# Changing an antibody Fv against NrdH-redoxin

The target, NrdH-redoxin from Actinomycetes: MTLIRKPGCHLCDDAGAVVERVCAEVGAAWEERDITQDEELHRTYWEQIPVVLVDGVQHTFWRVDPDRLRRALTG

The starting Fv, with heavy (H:) and light (L:) chains each numbered sequentially and target residues left unprefixed: VH: EVKLHQSGAELVNPGASVKISCKAPGYLFTTSQTEWVKQRPGHGLEWIGEIYPQDGDTNYNEKFKDKATFTADTSSNTAYMQLSSLTSDDSAVYYCAKLQPIYWGQGTTVTVSS VL: DIELTQSPSSMYASLGERVTITCKASQDAYYLFNWFQQKPGKSPKTLIYHADKLADGVPSRFSGSGSGQDYSLIISSLEFEDMGIYYCLQFYSIPETFGGGTKLELK

Folding the sequences together gives this model.
Amino acid sequence: MTLIRKPGCHLCDDAGAVVERVCAEVGAAWEERDITQDEELHRTYWEQIPVVLVDGVQHTFWRVDPDRLRRALTG
Amino acid sequence: EVKLHQSGAELVNPGASVKISCKAPGYLFTTSQTEWVKQRPGHGLEWIGEIYPQDGDTNYNEKFKDKATFTADTSSNTAYMQLSSLTSDDSAVYYCAKLQPIYWGQGTTVTVSS
Amino acid sequence: DIELTQSPSSMYASLGERVTITCKASQDAYYLFNWFQQKPGKSPKTLIYHADKLADGVPSRFSGSGSGQDYSLIISSLEFEDMGIYYCLQFYSIPETFGGGTKLELK
């Protein structure tokens, strides 16, 4: 699972807290990607951050529902 | 230009059900939620809820959870809202919308006859 | 739930006048906050997205500002075509909620 974010983003902090908790509960690995460090990520996602990818496929953006994420990671 | 196309106006009897469609271009349909909104004359706007067309998951406003049911058909790029057990309070204009990218449907007027 | 208190509920303004419409959120909505216009018999048209970004095709006399709980829509110089009803929307928290609307009429 990948969380696409930037520094200083309150919505990204909120999304990160949900992602961390859910991934810990189900035993899923996850990583962060910073759009300020990659021009292609910035061009693709800058209006939608935070973005959650599950197995490289966009799962959600802006808001992360913990139950929906849990279903995507276990289903 | 209208990017989200809704089904036409409905005149229905009390107690009936109605199903409203919202068709999007394929590149829009699965990449973002489809929102549903109610507008009554003299009242503001109310968010009914949303559907994630990719997996069919939904969020309902609690006020509408026993009134509205959302479905999505990815093969036709069409979202649906069914309204059940219609009363005069359900007479309204209903919109579908997307918040990313930002589009509104043209609206569907539902009139529940007395 | 995040309640949006929109002010004023209606107003009259003259052509060329600077118009400010405000919306106060009961909790932080951050940048997940839009403004849109609705003319009689028409579907809504989004003017400002993400609190302060001008939507495509919207005249530059429209602007948005705000953070946290206080948001404003500004029309720098009112034009005849700007009459209608204006709404704010937060979509940070479910349920998504709208302001009560501001009916803008020409004096």
């Amino acid at each position: 699972m990948t969380l696409i974010r930037k520094p200083g983003c309150h919505l990204c902090d909120d999304a990160g807290a949900v992602v961390e908790r859910v991934c810990a509960e189900v035993g899923a690995a996850w990583e962060e990607r910073d759009i300020t460090q990659d021009e292609e990520l910035h061009r693709t996602y800058w209006e939608q951050i935070p973005v959650v990818l599950v197995d490289g496929v966009q799962h959600t953006f802006w808001r992360v529902d913990p139950d929906r994420l849990r279903r995507a990671l276990t289903g | 230009e209208v990017k989200l196309h809704q089904s036409g106006a409905e005149l229905v009897n009390p107690g009936a059900s109605v199903k409203i469609s919202c068709k999007a271009p394929g590149y829009l349909f699965t990449t973002s939620q489809t929102e549903w909104v109610k507008q009554r004359p003299g009242h503001g706007l109310e968010w009914i809820g949303e559907i994630y067309p990719q997996d069919g998951d939904t969020n309902y406003n609690e006020k509408f959870k026993d009134k509205a049911t959302f479905t999505a058909d990815t093969s036709s790029n069409t979202a649906y809202m069914q309204l059940s057990s219609l009363t005069s309070d359900d007479s309204a204009v209903y919109y579908c919308a997307k918040l990313q990218p930002i589009y509104w449907g043209q609206g569907t007027t539902v009139t529940v006859s007395s | 739930d995040i309640e949006l208190t929109q002010s004023p509920s209606s107003m009259y303004a003259s052509l060329g006048e600077r118009v400010t419409i405000t919306c106060k959120a009961s909790q932080d909505a951050y940048y997940l906050f839009n403004w849109f216009q609705q003319k009689p018999g028409k579907s809504p048209k989004t003017l400002i997205y993400h609190a302060d970004k001008l939507a495509d095709g919207v005249p530059s006399r429209f602007s948005g500002s705000g953070s946290g709980q206080d948001y404003s829509l500004i029309i720098s110089s009112l034009e005849f075509e700007d009459m209608g009803i204006y709404y704010c929307l937060q979509f940070y928290s479910i349920p998504e909620t709208f302001g009560g609307g501001t009916k803008l009429e020409l004096k």

All structures and binding outcomes here are computational predictions, not measurements.

## 1. H:D57Y and H:Q100Y

Given H:D57Y and H:Q100Y, the model expects improved binding. In CDR-H2, H:Tyr57 gives up salt bridges to Arg68 and Arg71 but packs against both and Asp67 on a target helix. In CDR-H3, H:Tyr100 trades contact with Gln48 for Arg63, still touches Phe61 and Trp62, and hydrogen-bonds to the Phe61 backbone. Broader aromatic packing may explain the gain, though neither change is isolated. This candidate becomes the incumbent, the best design so far.

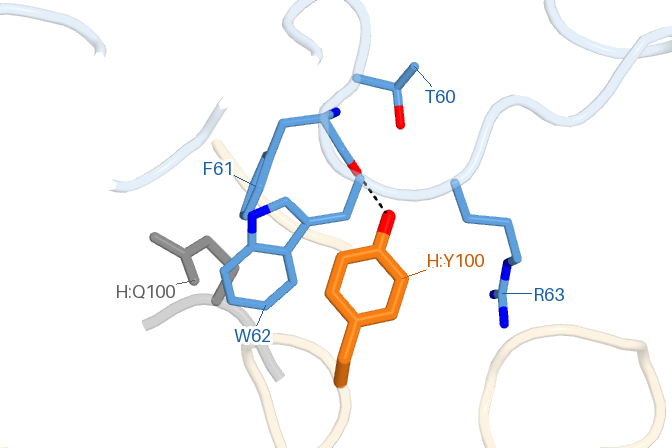
H:Q100Y near Thr60, Phe61, Trp62 and Arg63, with the old binder laid onto the new pose (old side chain gray, new orange, target blue). Dashes in these pictures mark polar contacts in a single prediction; a bond that most other predictions lack is treated as absent in the text.

## 2. H:Y52L and L:Y31L

When it comes to H:Y52L and L:Y31L, predicted binding gets worse. H:Leu52 in CDR-H2 still packs on Arg68, but lacks a ring to lay against the arginine's flat, charged end. L:Leu31 in CDR-L1 loses the tyrosine's contact with His10, which L:Tyr30 picks up. Either change could be responsible, and neither is kept.

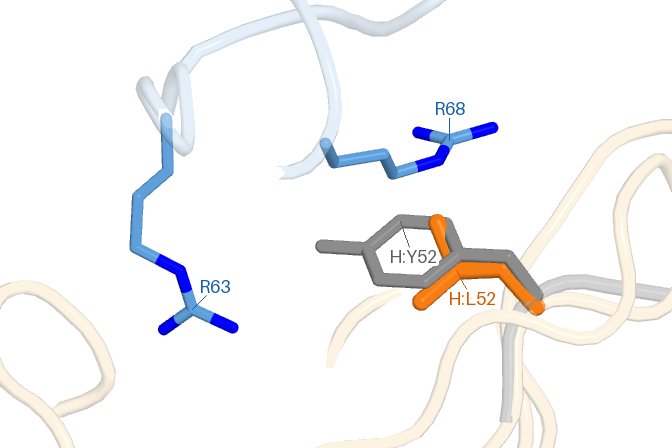
H:Y52L beside Arg63 and Arg68.

## 3. H:E50D

The binder with H:E50D is predicted to underperform the incumbent. This CDR-H2 residue keeps its salt bridge to Arg63 and no longer sits close to the like-charged Asp65, so the contacts do not explain the loss. Perhaps the shorter aspartate meets Arg63 less comfortably. H:Glu50 stays.

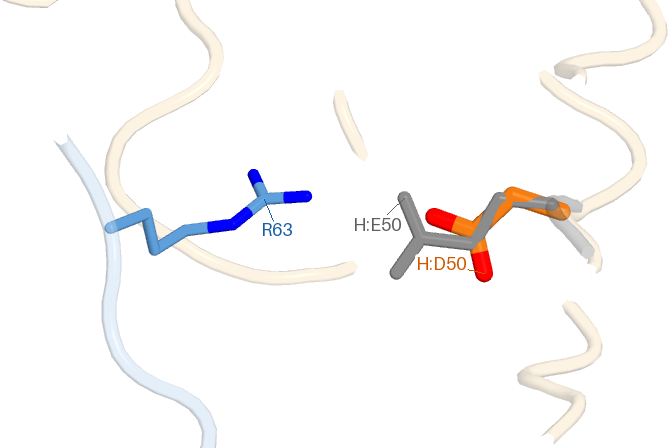
H:E50D beside Arg63.

## 4. H:Y52D and L:F91D

Introduced together, H:Y52D and L:F91D give a severely compromised predicted affinity. H:Tyr52 packed on Arg68, while L:Phe91 in CDR-L3 packed on Trp62 and made a backbone hydrogen bond to Arg63. The model cannot place this candidate reliably, so its contacts are unknown. Replacing two rings with small acids plausibly removes packing and charges sites that shed water on binding. Both are dropped.

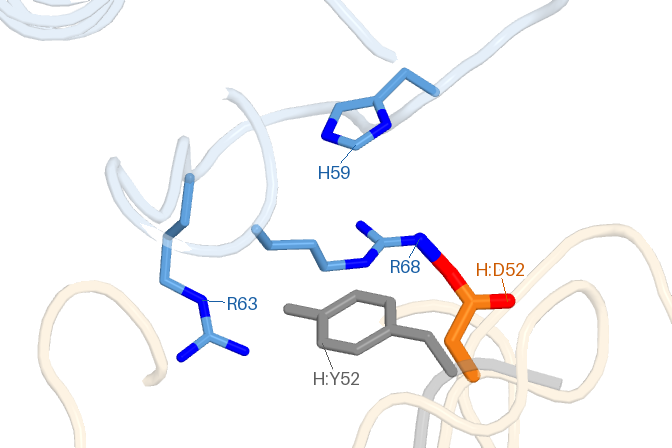
H:Y52D with His59, Arg63 and Arg68.

## 5. H:Y57K

In terms of modelled binding, H:Y57K makes the binder far inferior to the incumbent, and no dependable pose emerges. The tyrosine lay against Asp67, Arg68 and Arg71. Lysine probably suffers both from losing the ring and from bringing positive charge toward two arginines. H:Tyr57 stays.

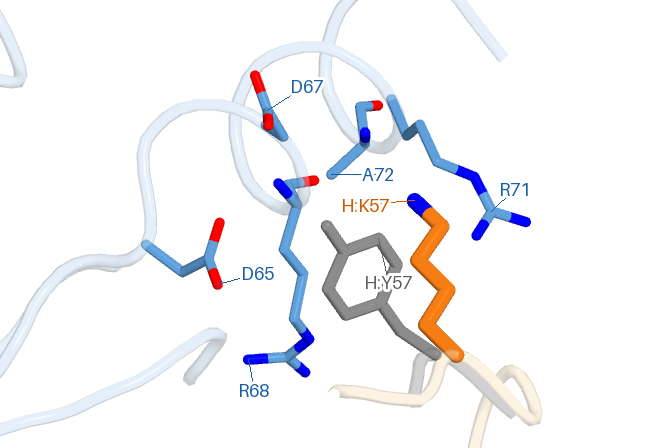
H:Y57K laid onto the earlier pose, near Asp65, Asp67, Arg68, Arg71 and Ala72.

## 6. L:K53R

What L:K53R produces is much tighter predicted binding. The CDR-L2 lysine had no lasting target contact, whereas arginine hydrogen-bonds to the backbone of Glu47. The charge is unchanged, so arginine's longer reach and extra hydrogen-bond donors are the likely advantage. L:Leu32 also gains packing on Trp62, and L:Tyr92 on Leu11. This is the new incumbent.

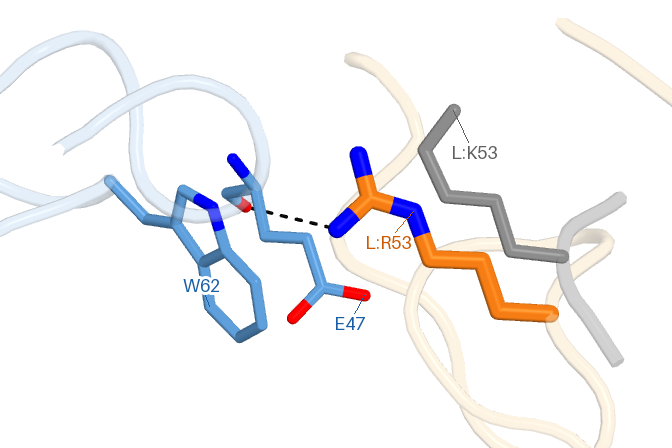
L:K53R with Glu47 and Trp62.

## 7. H:Y57D and L:Y31K

Given H:Y57D and L:Y31K, the model expects diminished binding. H:Asp57 forms a salt bridge with Arg71 and still touches Arg68, but loses the tyrosine's packing on Asp65 and Asp67. Light-chain position 31 holds no steady contact before or after. This suggests that the ring's coverage is worth more than a charge pair, although the lysine may contribute. Neither is kept.

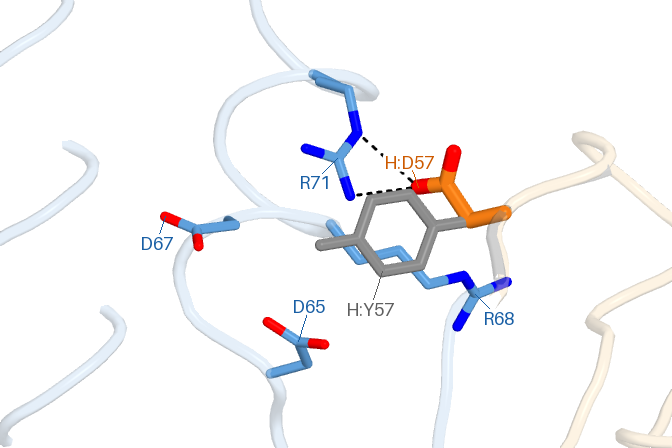
H:Y57D among Asp65, Asp67, Arg68 and Arg71.

## 8. H:Y57E and L:Y49K

With H:Y57E and L:Y49K, predicted binding gets much worse, and the pose is too uncertain to read. The candidate removes the ring spanning Asp65 to Arg71, along with a framework tyrosine that packed on Trp62. Flexible, charged side chains probably replace those surfaces poorly. The incumbent stands.

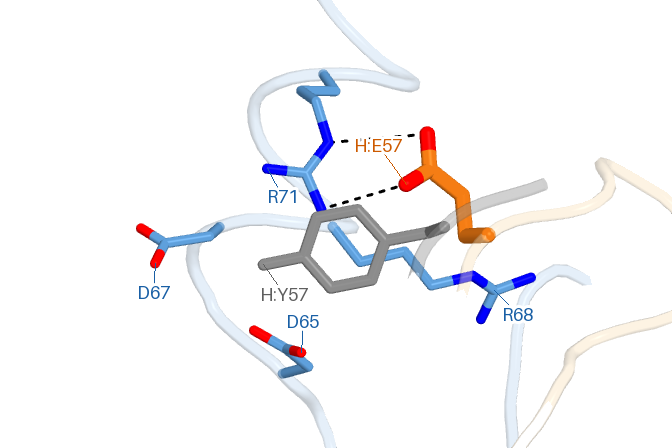
H:Y57E with Asp65, Asp67, Arg68 and Arg71.

## 9. H:S32T and L:F91L

The binder with H:S32T and L:F91L is predicted to outbind the incumbent. In CDR-H1, threonine packs on Phe61 where serine had no stable contact, plausibly through its extra methyl group. L:Leu91 preserves both the Trp62 packing and the backbone bond to Arg63, so a ring seems unnecessary there. H:Tyr57 also gains a hydrogen bond to Asp65. Both changes carry forward and share the credit.

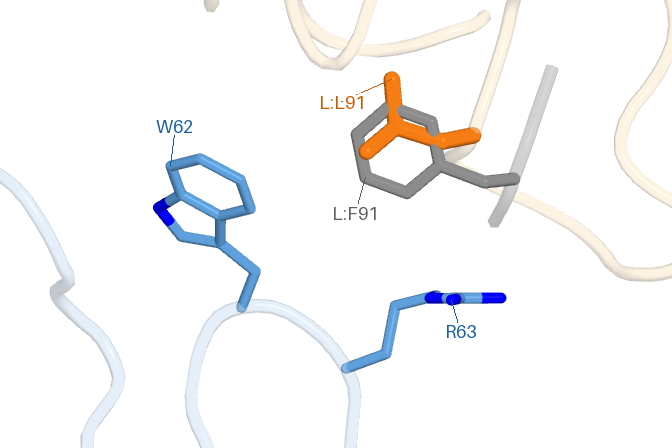
L:F91L beside Trp62 and Arg63.

## 10. H:D55Q and H:Y57E

Introduced into CDR-H2, H:D55Q and H:Y57E leave predicted affinity badly compromised. H:Gln55 has only a hydrogen bond to Arg68, where aspartate had packing and a salt bridge. H:Glu57 pairs with Arg68 and Arg71 but abandons Asp65 and Asp67, and H:Gln54 and H:Asn59 lose their hydrogen bonds to the target. The new salt bridges apparently cannot replace that network. Both changes are dropped.

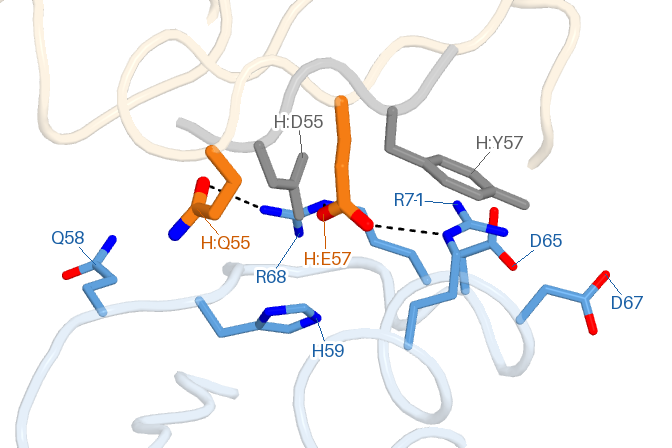
H:Y57E and H:D55Q with Gln58, His59, Asp65, Asp67, Arg68 and Arg71.

## 11. H:T32W and H:Y52E

For modelled binding, H:T32W and H:Y52E make the binder far inferior to the incumbent. H:Trp32 adds Trp62 to the existing Phe61 contact, and H:Glu52 adds a salt bridge to Arg68. However, H:Gln54 loses its bonds to Gln58 and Arg68, and H:Asp55 stops packing on Arg68. Tryptophan's bulk or another acid in CDR-H2 may disturb the fit. Neither is kept.

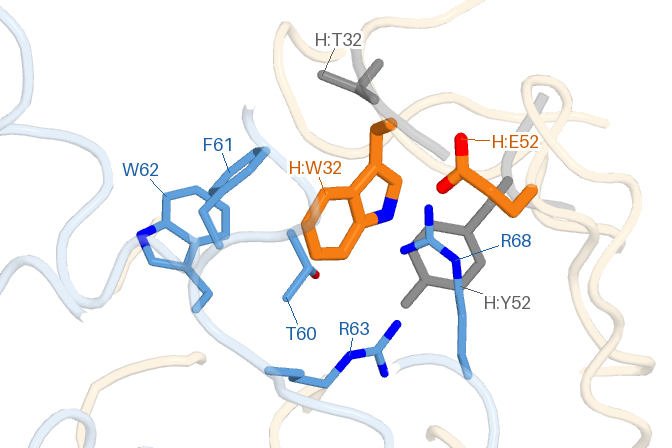
H:T32W and H:Y52E with Thr60, Phe61, Trp62, Arg63 and Arg68.

## 12. H:E50D and L:R53K

What H:E50D and L:R53K produce is much weaker predicted binding. H:Asp50 retains the Arg63 salt bridge, but L:Lys53 loses the hold on the Glu47 backbone. The result agrees with candidates 3 and 6, which separately favor the longer side chain at each position. The incumbent stands.

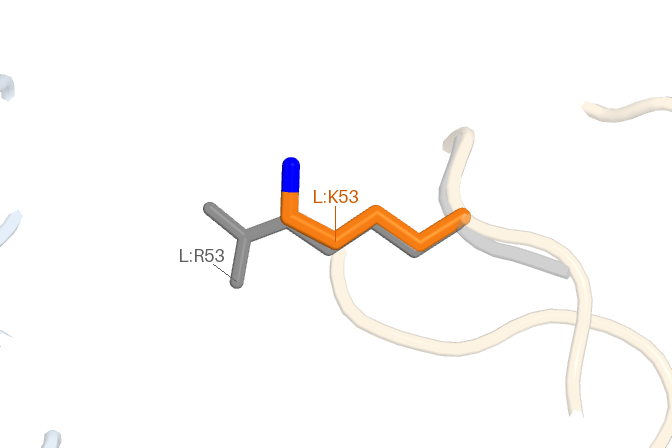
L:R53K with the old binder laid onto the new pose, and no target residue near enough to draw.

## 13. H:T32M and L:Y92L

Given H:T32M and L:Y92L, the model expects diminished binding. H:Met32 packs on Phe61 as threonine did. In CDR-L3, L:Tyr92 packed on Leu11 and hydrogen-bonded to Asp14, whereas leucine has no hydroxyl and only grazes Leu11 and Arg63. That loss is the likelier cause, though it is not isolated. Both are dropped.

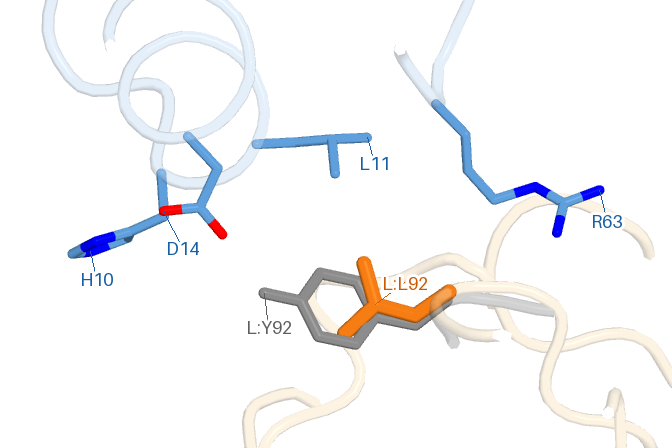
L:Y92L with His10, Leu11, Asp14 and Arg63.

## 14. H:Q54R and H:P101L

When it comes to H:Q54R and H:P101L, predicted binding gets better. H:Arg54 surrenders glutamine's hydrogen bonds to Arg68 and the Gln58 backbone, merely brushing Val57 and Gln58. Position 101 in CDR-H3 makes no steady contact as either residue, so direct contacts do not explain the gain.

Elsewhere, H:Tyr100 gains a bond to the Arg63 backbone, and L:Tyr49 and L:Arg53 pack on Glu47, while L:Leu91 leaves Trp62. Removing proline may let CDR-H3 settle differently. This becomes the incumbent.

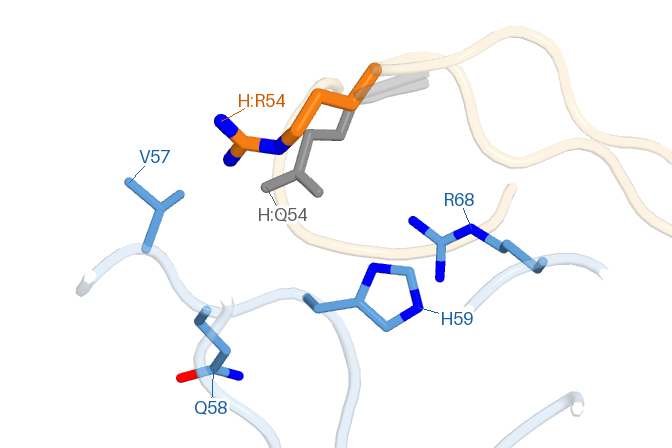
H:Q54R with Val57, Gln58, His59 and Arg68.

## 15. H:L99M

The binder with H:L99M roughly matches the incumbent in predicted binding. Both hydrophobic side chains pack on Phe61 from CDR-H3 and seem to serve equally well. Added packing by H:Thr32 on Phe61 and H:Arg54 on Val57 brings no clear benefit, and H:Leu99 stays.

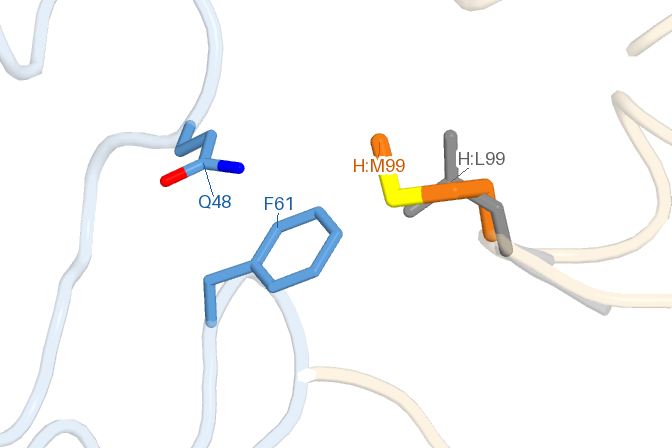
H:L99M with Gln48 and Phe61.

## 16. H:T32Y and L:A29V

Introduced into the binder, H:T32Y and L:A29V improve predicted affinity. Threonine by now only skims Phe61, while H:Tyr32 packs on it and hydrogen-bonds to Gln48, a good use of both ring and hydroxyl. H:Thr31 and H:Arg54 gain packing on Gln58 and Val57. In CDR-L1, neither alanine nor valine at position 29 has a lasting target contact. The tyrosine is therefore the likelier contributor, though an indirect effect of valine remains possible. Both are kept.

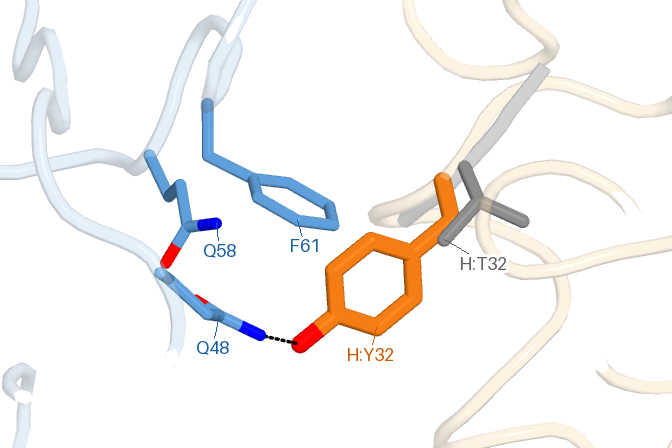
H:T32Y with Gln48, Gln58 and Phe61.

## The final design and what the target wants

Candidate 16 is the best overall, with a confidently modelled interface and far better predicted binding than the start. It carries H:S32Y, H:Q54R, H:D57Y, H:Q100Y, H:P101L, L:A29V, L:K53R and L:F91L.

Its sequence: VH: EVKLHQSGAELVNPGASVKISCKAPGYLFTTYQTEWVKQRPGHGLEWIGEIYPRDGYTNYNEKFKDKATFTADTSSNTAYMQLSSLTSDDSAVYYCAKLYLIYWGQGTTVTVSS VL: DIELTQSPSSMYASLGERVTITCKASQDVYYLFNWFQQKPGKSPKTLIYHADRLADGVPSRFSGSGSGQDYSLIISSLEFEDMGIYYCLQLYSIPETFGGGTKLELK

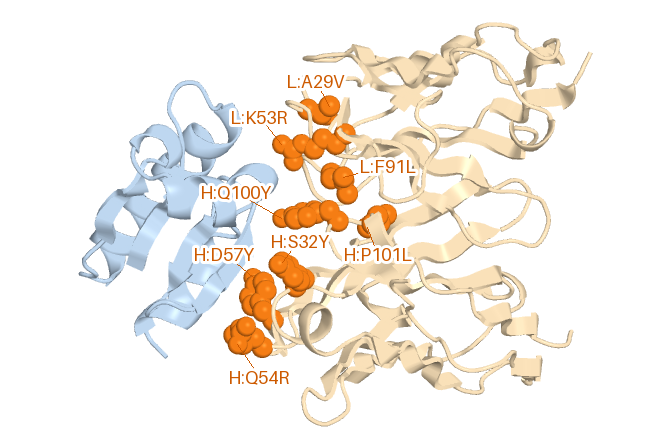
The final complex, with the target pale blue, the binder pale orange and side chains that differ from the start as orange spheres.

The predictions favor aromatic and hydrophobic cover for Phe61 and Trp62, supplied by H:Tyr32, H:Tyr100, H:Leu99 (or methionine), L:Leu32 and L:His50. For the stretch from Asp65 to Arg71, they favor tyrosines at H:52 and H:57, with H:Asp55 pairing with Arg68. Arg63 is held by H:Glu50, L:Glu96 and the backbone of L:Leu91. At the other contact sites, they favor L:Arg53 beside L:Tyr49 at Glu47, and L:Tyr92 for Leu11 and Asp14.

The clearest things to avoid, each compared on its own, are aspartate at H:50 and lysine at H:57 or L:53. Paired changes also argue against trading interface rings for acids: every candidate that puts an acid in place of H:Tyr52 or H:Tyr57 is predicted to bind worse, even when it gains a salt bridge.